Successive mutations of a minibinder against a Eubacteriales spore coat protein

Target, spore coat protein from Eubacteriales: MNEKDMVNDTLTQLKSSLTGYQNIINEACNQQFRQEIKTMRDNCEKFHYDLYSLAEQKGYYQPAGPANQSEVQRIKNSFTS

Starting binder: NNDDINDAFLDEVKGIIDLLDFAIDLLDRLLEILKDDDDDDDDDDDDDDEVDKEIDKLKKEKDEFKKDRKKLAKLIN

Co-folded model of the target and the binder:
């Protein structure tokens, strides 16, 4: 599975999991447990944003391409320029 | 209506665990890519190493997902 496909699949599943976390929060009666689930949801939300930002920079929304090579080169350019 | 609350809860938790496993695998791939580049360039400028900062951020996200996965797995075991 190439990196572009992994990223797009993960973005989709992250959106679905945010809904799942919210459902658990809605049913949680214990405040400490509820807060733990909110923290987990926040972790997913941060990664979703970071991964979405990477996908935008790399153009992963475009079909087909050598995503591994392009991603490495773009990441290097961002940090070494 | 309420008879399946435990089943719906377990389905949500199992789905999130699957996502965390998938996300951890992606994070491993991204870290592998970044570490290959980082090994060669320790010596040029000692300014901010943005690649090292990105690696550290991804490692933190991976660690948090591993902890979250363990907590969620306890709920269904």
């Amino acid at each position: 599975m190439n990196e572009k496909d992994m990223v797009n699949d993960t973005l989709t599943q992250l959106k679905s999991s945010l809904t799942g976390y919210q459902n658990i929060i809605n049913e949680a009666c214990n405040q400490q447990f509820r807060q733990e689930i909110k923290t987990m949801r926040d972790n997913c939300e941060k990664f979703h944003y970071d991964l979405y930002s990477l996908a935008e920079q790399k153009g992963y929304y475009q079909p087909a391409g050598p995503a591994n090579q392009s991603e490495v080169q773009r990441i290097k350019n961002s940090f070494t320029s | 209506n309420n008879d399946d609350i435990n089943d719906a809860f377990l389905d949500e938790v199992k789905g999130i665990i699957d996502l965390l496993d998938f996300a951890i695998d992606l994070l491993d791939r991204l870290l592998e890519i970044l570490k290959d580049d980082d090994d060669d360039d320790d010596d040029d400028d000692d300014d901010d190493d943005e690649v090292d900062k990105e690696i550290d951020k991804l490692k933190k996200e991976k660690d948090e997902f591993k902890k979250d996965r363990k907590k969620l797995a306890k709920l269904i075991n």

All structures and binding outcomes here were predicted by computation, and none was measured.

1. The first round combined L27->F, E50->Q, V51->K and E61->N, and predicted binding was weaker than for the parent, the best design so far. Binder F27 and N61 still rested on target F47, and N61 removed a repulsion with target D50. However, binder K57 lost its salt bridge to D50, which may have outweighed that relief.

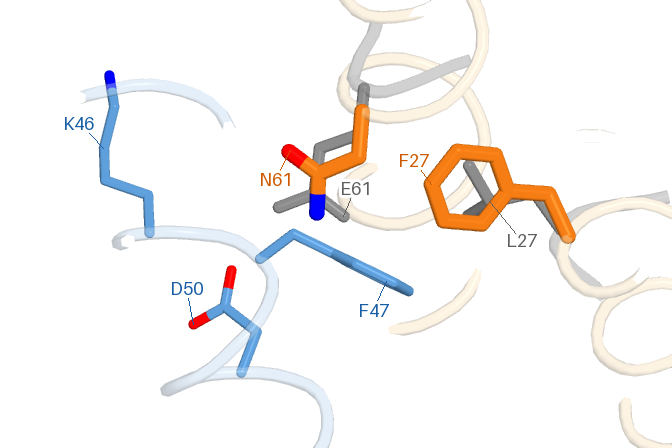
E61->N and L27->F near target K46, F47 and D50, with old side chains gray, new ones orange and target residues blue. In every panel, a dashed line is a polar contact in that particular model; some don't hold up in repeat predictions, and the text doesn't count them.

2. With I5->L, F22->Y, I33->R and V51->I, the computed verdict was improved binding. On the binder's first helix, Y22 kept the ring's packing against target D9 and T10, while its hydroxyl allowed a hydrogen bond to D9. R33 replaced packing on target E3 with a salt bridge. Positions 5 and 51 made no steady contact, so pairing with these acidic residues was the likelier benefit. This variant became the parent.

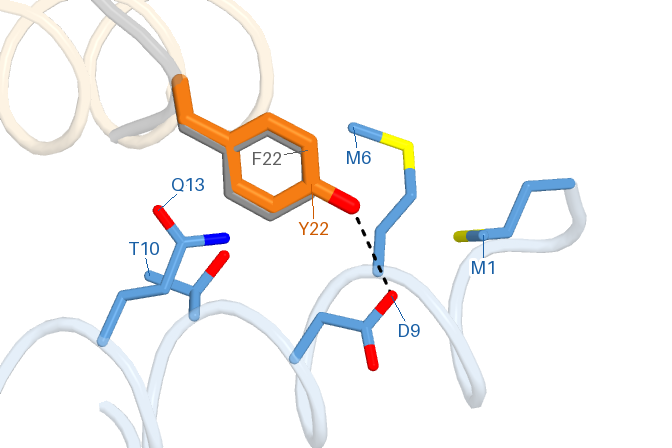
F22->Y near target M6, D9, T10 and Q13.

3. Predicted affinity after F9->V, E12->Y, L26->V and L75->V stood below the parent's. Binder L26 had packed against target M6, V7, T10 and L51, whereas valine only grazed T10. The valines at 9 and 75 both gave up packing on target F33, and Y12 kept the hydrogen bond to target N23. Shorter side chains probably left hydrophobic surface uncovered.

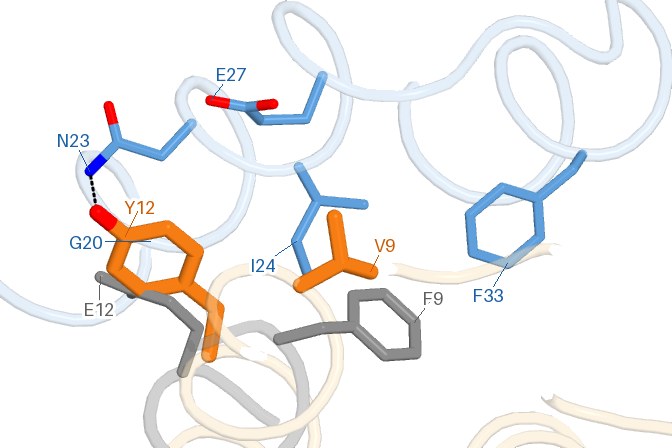
E12->Y and F9->V near target N23, I24, E27 and F33.

4. The affinity of the I16->Y, A23->K, D68->V and L72->I variant was estimated to be far lower than the parent's. No reliable complex was obtained, so explanations are tentative. Binder I16 had lain against target S17, G20 and Y21, where tyrosine may have been too bulky, and valine could not reproduce binder D68's hydrogen bond to target N43.

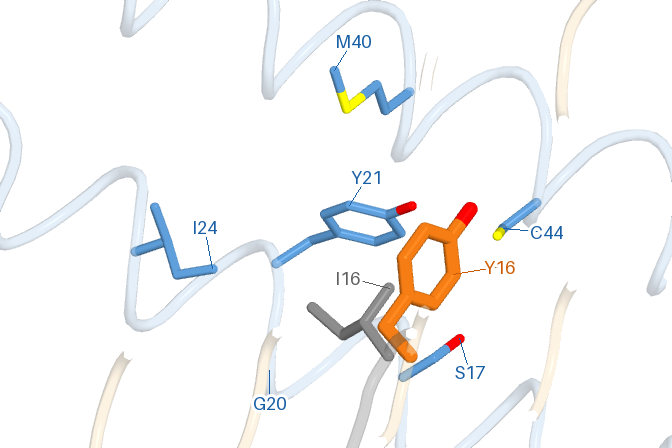
I16->Y, overlaid on the parent's pose, near target S17, G20, Y21 and I24.

5. Relative to the parent, I16->L, A23->D, E54->Q and L75->F gave a better predicted binder. The pose shifted, and binder L16 covered target G20, Y21 and I24. Where alanine had made little contact, D23 hydrogen-bonded to target Q13 and S17, both suitable donors for a carboxylate. On the binder's second helix, Q54 reached target L54 and F75 kept the contact with target F33. Binder D4, in the N-terminal loop, also engaged target C29 and the N30 backbone. No single mutation could be credited, and all four passed into the new parent.

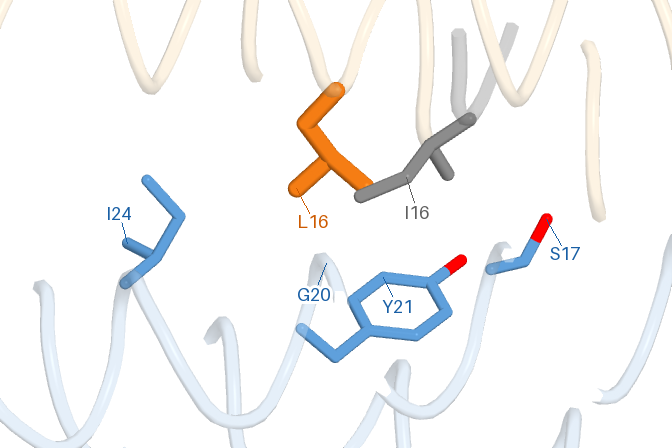
I16->L near target S17, G20, Y21 and I24.

6. Introducing F9->H, V13->F, Q54->Y and F75->T brought a decline in predicted binding. Binder F9 had packed on target I24, E27, A28 and F33, while the more polar histidine offered only a hydrogen bond to E27. Binder D4 also lost its contacts with target A28 and C29. Binder F13 reached target F33, and Y54 and T75 kept their partners, apparently without compensating.

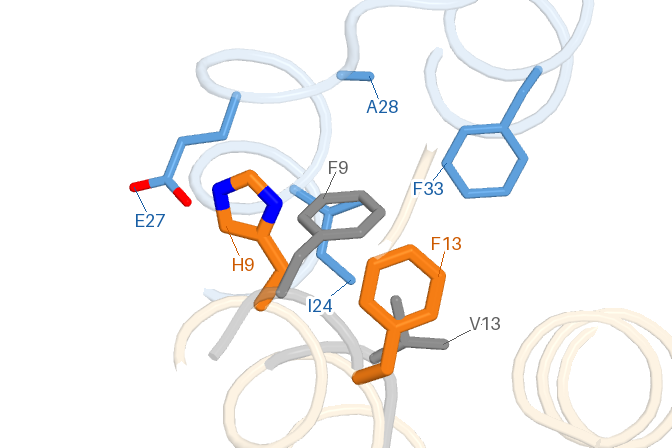
F9->H and V13->F near target I24, E27, A28 and F33.

7. D4->G, L16->F, L20->N and E61->S were predicted to bind far more weakly than the parent. Glycine lost binder D4's packing and hydrogen bonds along target A28, C29 and N30. Binder F16 reached target I37 but left G20, again suggesting that a ring fitted poorly there. Binder N20 met target M40, and S61 stayed on target F47.

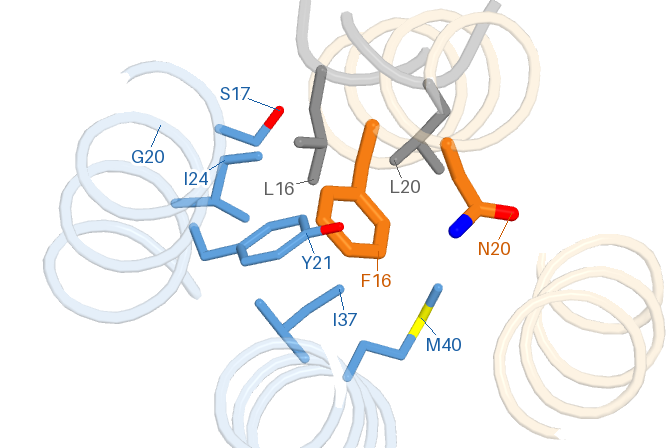
L16->F and L20->N near target G20, Y21, I24, I37 and M40.

8. For L19->A, L30->D, L58->V and F65->E, the modelled verdict was worsened binding. Binder F65 had packed on target L14, C44 and F47, which glutamate hardly engaged. Binder D30 traded packing on target M6 and V7 for a hydrogen bond to T10, and A19 lost target S16. Placing carboxylates beside nonpolar surfaces was probably costly, and the binder's K57 salt bridge also disappeared.

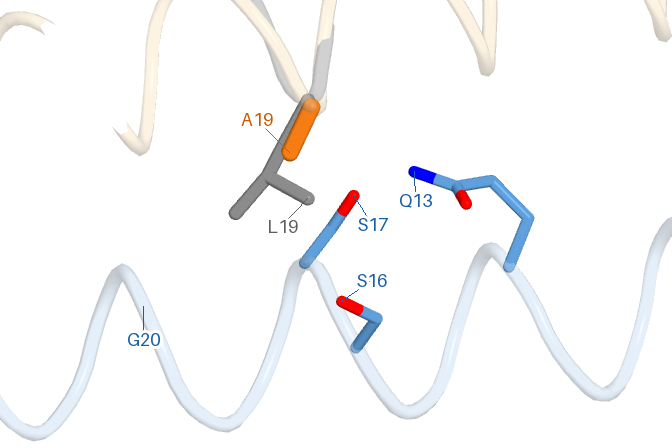
L19->A near target Q13, S16, S17 and G20.

9. After E12->K, D23->E, L30->D and D68->S, expected affinity fell below the parent's. Binder K12 removed a repulsion with target E27, and S68 stayed on target M40. However, E23, longer by one methylene, packed on target Q13 and L14 without either of aspartate's hydrogen bonds, and binder D30 again lost target V7. These losses plausibly outweighed the better charge match.

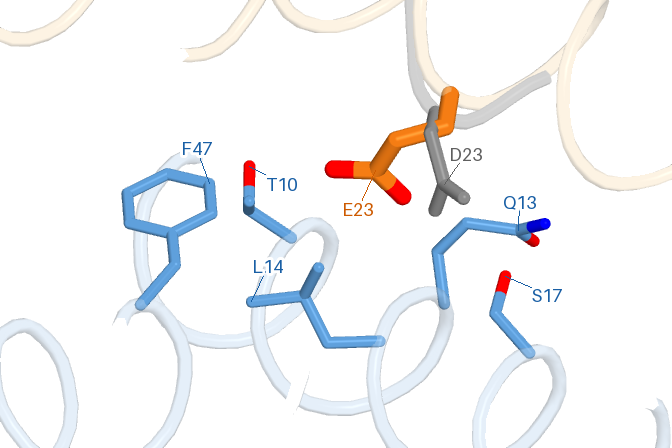
D23->E near target Q13, L14 and S17.

10. The variant carrying N1->Q, L27->Y, R29->F and F75->H had a lower estimated affinity than the parent. Binder Y27 moved from target F47 to T10 and L14, while H75 kept target F33 and added a hydrogen bond to E36. Positions 1 and 29 contributed little before or after. The cost may have arisen elsewhere, as binder D4 released target A28 and C29.

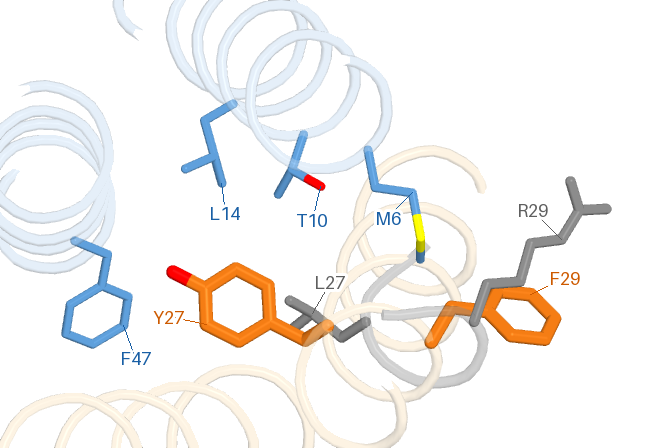
L27->Y and R29->F near target M6, T10, L14 and F47.

11. E12->N, E61->A, L72->G and F75->H made the design a far poorer predicted binder than the parent. The complex could not be modelled with confidence. Binder L72 had packed on target F33 and M40, and glycine both removes that side chain and tends to destabilize helices, making it a plausible but unproven cause.

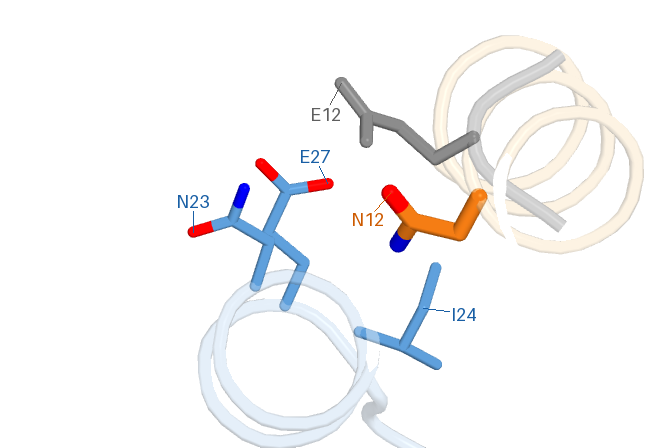
E12->N, overlaid on the parent's pose, near target N23, I24 and E27.

12. Introducing R33->A, L34->N, F65->I and F75->K lowered predicted binding. Binder A33 lost the arginine's packing on target M6, and N34 lost a marginal contact with target E3. Binder I65 kept target C44 and F47 but no longer reached L14. K75 remained on target F33 and formed a salt bridge with E36, which apparently did not repay the lost packing.

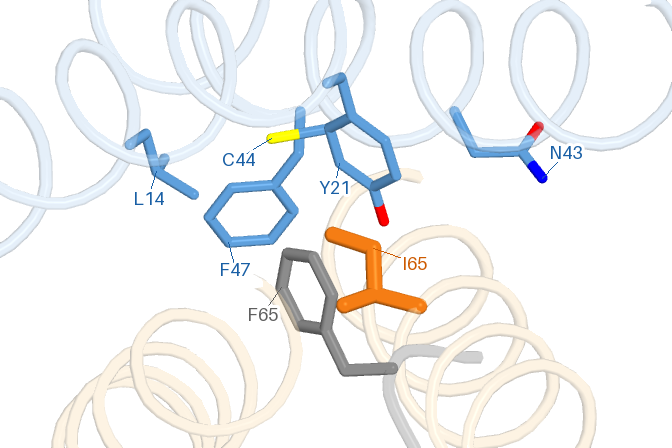
F65->I near target L14, C44 and F47.

13. Against the parent, D4->S, L19->R, D37->E and D68->Q gave far weaker computed binding. Serine at binder position 4 failed to hold the target's loop. Binder R19 and Q68 found hydrogen bonds to the target's S16 backbone and Y21, respectively, and E37 still faced the like charge of target E3. The new bonds probably mattered less than the accompanying losses, which included binder D23's bond to target Q13 and K57's salt bridge.

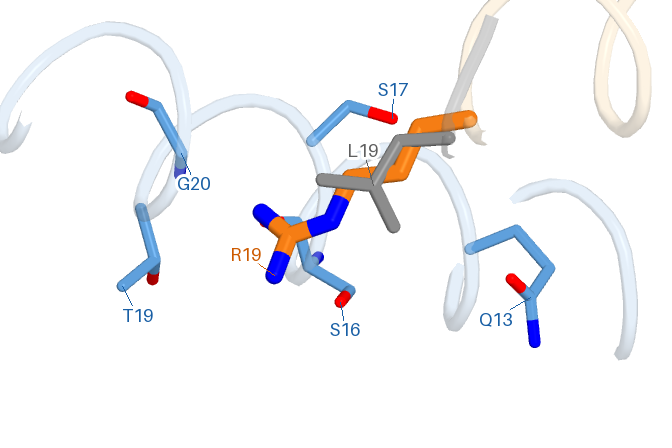
L19->R near target Q13, S16, S17 and G20.

14. The predicted verdict on D4->N, L19->A, L26->V and L72->A was worsened binding. Even asparagine, close to aspartate in shape, made no steady contact at binder position 4. Binder A19 and A72 only brushed target S17 and M40, respectively, while V26 moved from target Q13 to M6 and T10. Binder D23 also lost Q13, so the interface seemed to loosen in several places.

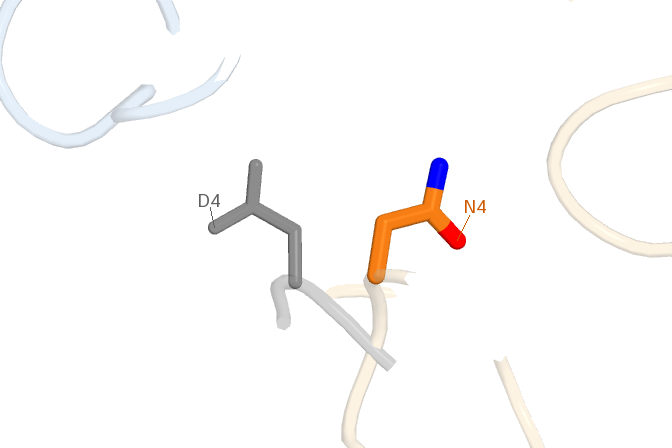
D4->N, with the parent overlaid on the new pose and no target residue near enough to draw.

15. Modelled affinity after E12->D, L16->I, D23->E and D68->A stood far below the parent's. Binder I16 and A68 kept their predecessors' partners, and D12 gained target I24 while remaining near the like charge of E27. Binder E23 hydrogen-bonded to target S17 but not Q13. Binder L19's backbone bond to Q13 and K57's salt bridge were also lost, although these changes did not fully explain so large a decline.

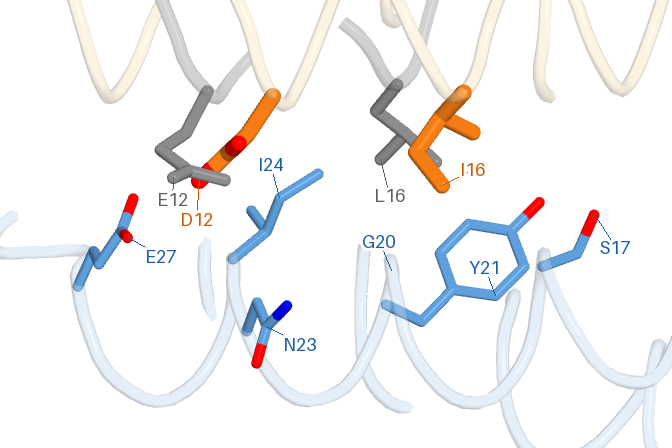
L16->I and E12->D near target G20, Y21, I24 and E27.

16. Affinity with D4->G, E12->I, L26->V and R33->I was estimated to be far lower than the parent's. The pose shifted, with binder I12, V26 and I33 settling on target I24, T10 and E3, respectively. G4 made no steady contact, and binder F9 left target I24, E27 and A28, suggesting that the binder's N-terminal end had lost its anchorage.

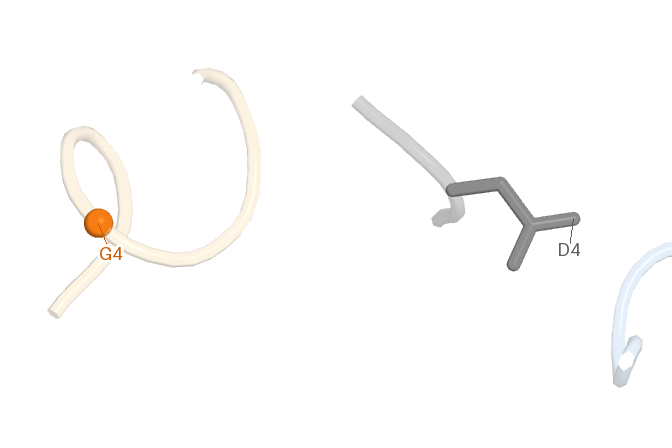
D4->G, with the parent overlaid on the new pose and no target residue within drawing range.

17. Compared with the parent, N1->Y, F9->V, K57->R and E61->S yielded a far poorer predicted binder. Binder V9 retained only target E27, and D4 again lost target A28 and C29, suggesting that the F9 ring helped seat this end. Despite keeping the positive charge, binder R57 formed no salt bridge with target D50. Y1 made no steady contact, and S61 stayed on target F47.

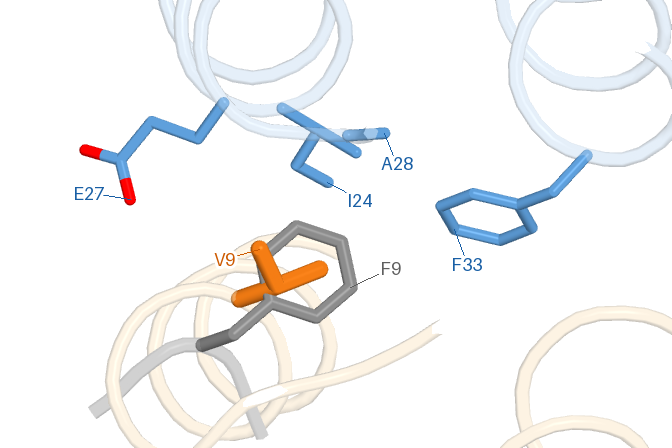
F9->V near target I24, E27, A28 and F33.

18. Introducing L19->A, L27->I, R33->I and L72->A produced a large decline in expected binding. Binder I27 kept target F47, and I33 moved from target M6 to E3. As in round 14, the alanines forfeited packing on target S16 and F33, and binder D23 lost target Q13. Both leucines may therefore have supported the fit, although neither was changed alone.

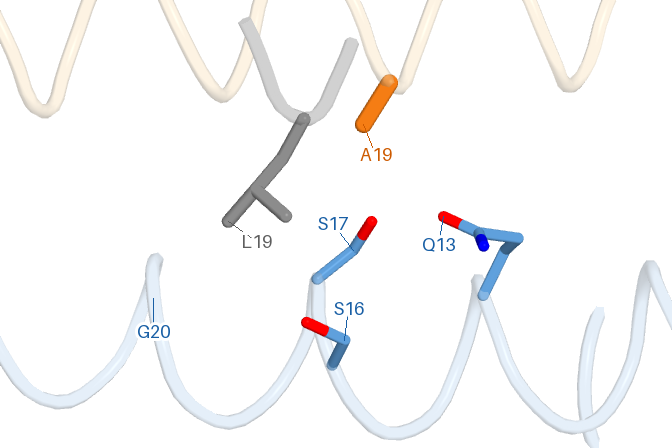
L19->A near target Q13, S16, S17 and G20.

19. D23->H, K57->R, F65->M and F75->D gave weaker predicted binding than the parent. Binder H23 hydrogen-bonded to target S17 but not Q13, R57 again formed no salt bridge, and M65 lost target L14. Binder D75 gave up packing on target F33 and placed a negative charge near E36, a probable double penalty.

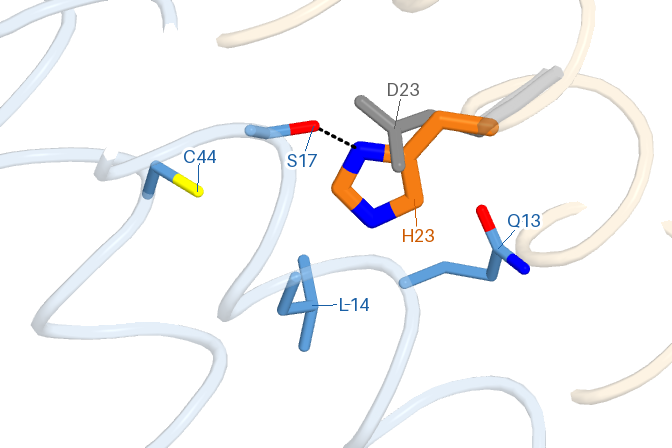
D23->H near target Q13, L14, S17 and C44.

The best design overall was that of round 5, which carried I5->L, I16->L, F22->Y, A23->D, I33->R, V51->I, E54->Q and L75->F. Its interface was modelled with confidence, and it was predicted to bind better than the starting design.

Final binder: NNDDLNDAFLDEVKGLIDLLDYDIDLLDRLLERLKDDDDDDDDDDDDDDEIDKQIDKLKKEKDEFKKDRKKLAKFIN

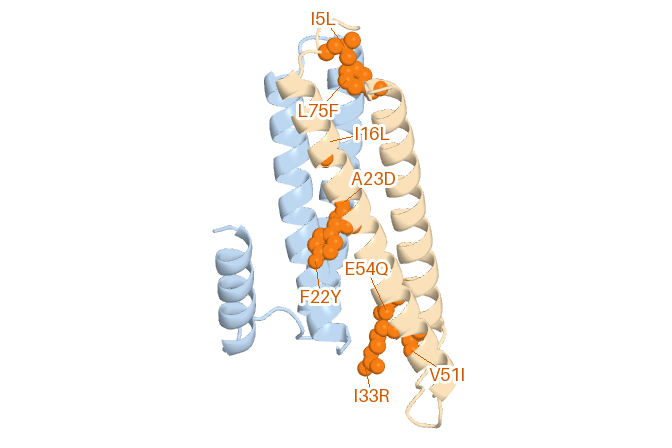
The final complex, with the target pale blue, the binder pale orange and side chains that differ from the start as orange spheres.

Because mutations were always combined, preferences at single positions remain inferences. The predictions favored large nonpolar side chains along both binder helices: F9 against target I24 and F33, L16 over G20 and Y21, L19 on S16, L30 on M6 and V7, F65 across L14, C44 and F47, and L72 and F75 around F33. They also favored specific polar partners: binder D4 at the target's C29 and N30 backbone, D23 at Q13 and S17, and K57 at D50. Binder Y22 and R33 arrived with a predicted gain, although their bonds to target D9 and E3 did not persist in the final pose.

The predictions disfavored aromatic rings at binder position 16, smaller side chains at 9, 19, 26 and 72, and carboxylates at 30, 65 and 75. Even conservative replacements of D4, D23 or K57 appeared only in designs predicted to bind more weakly.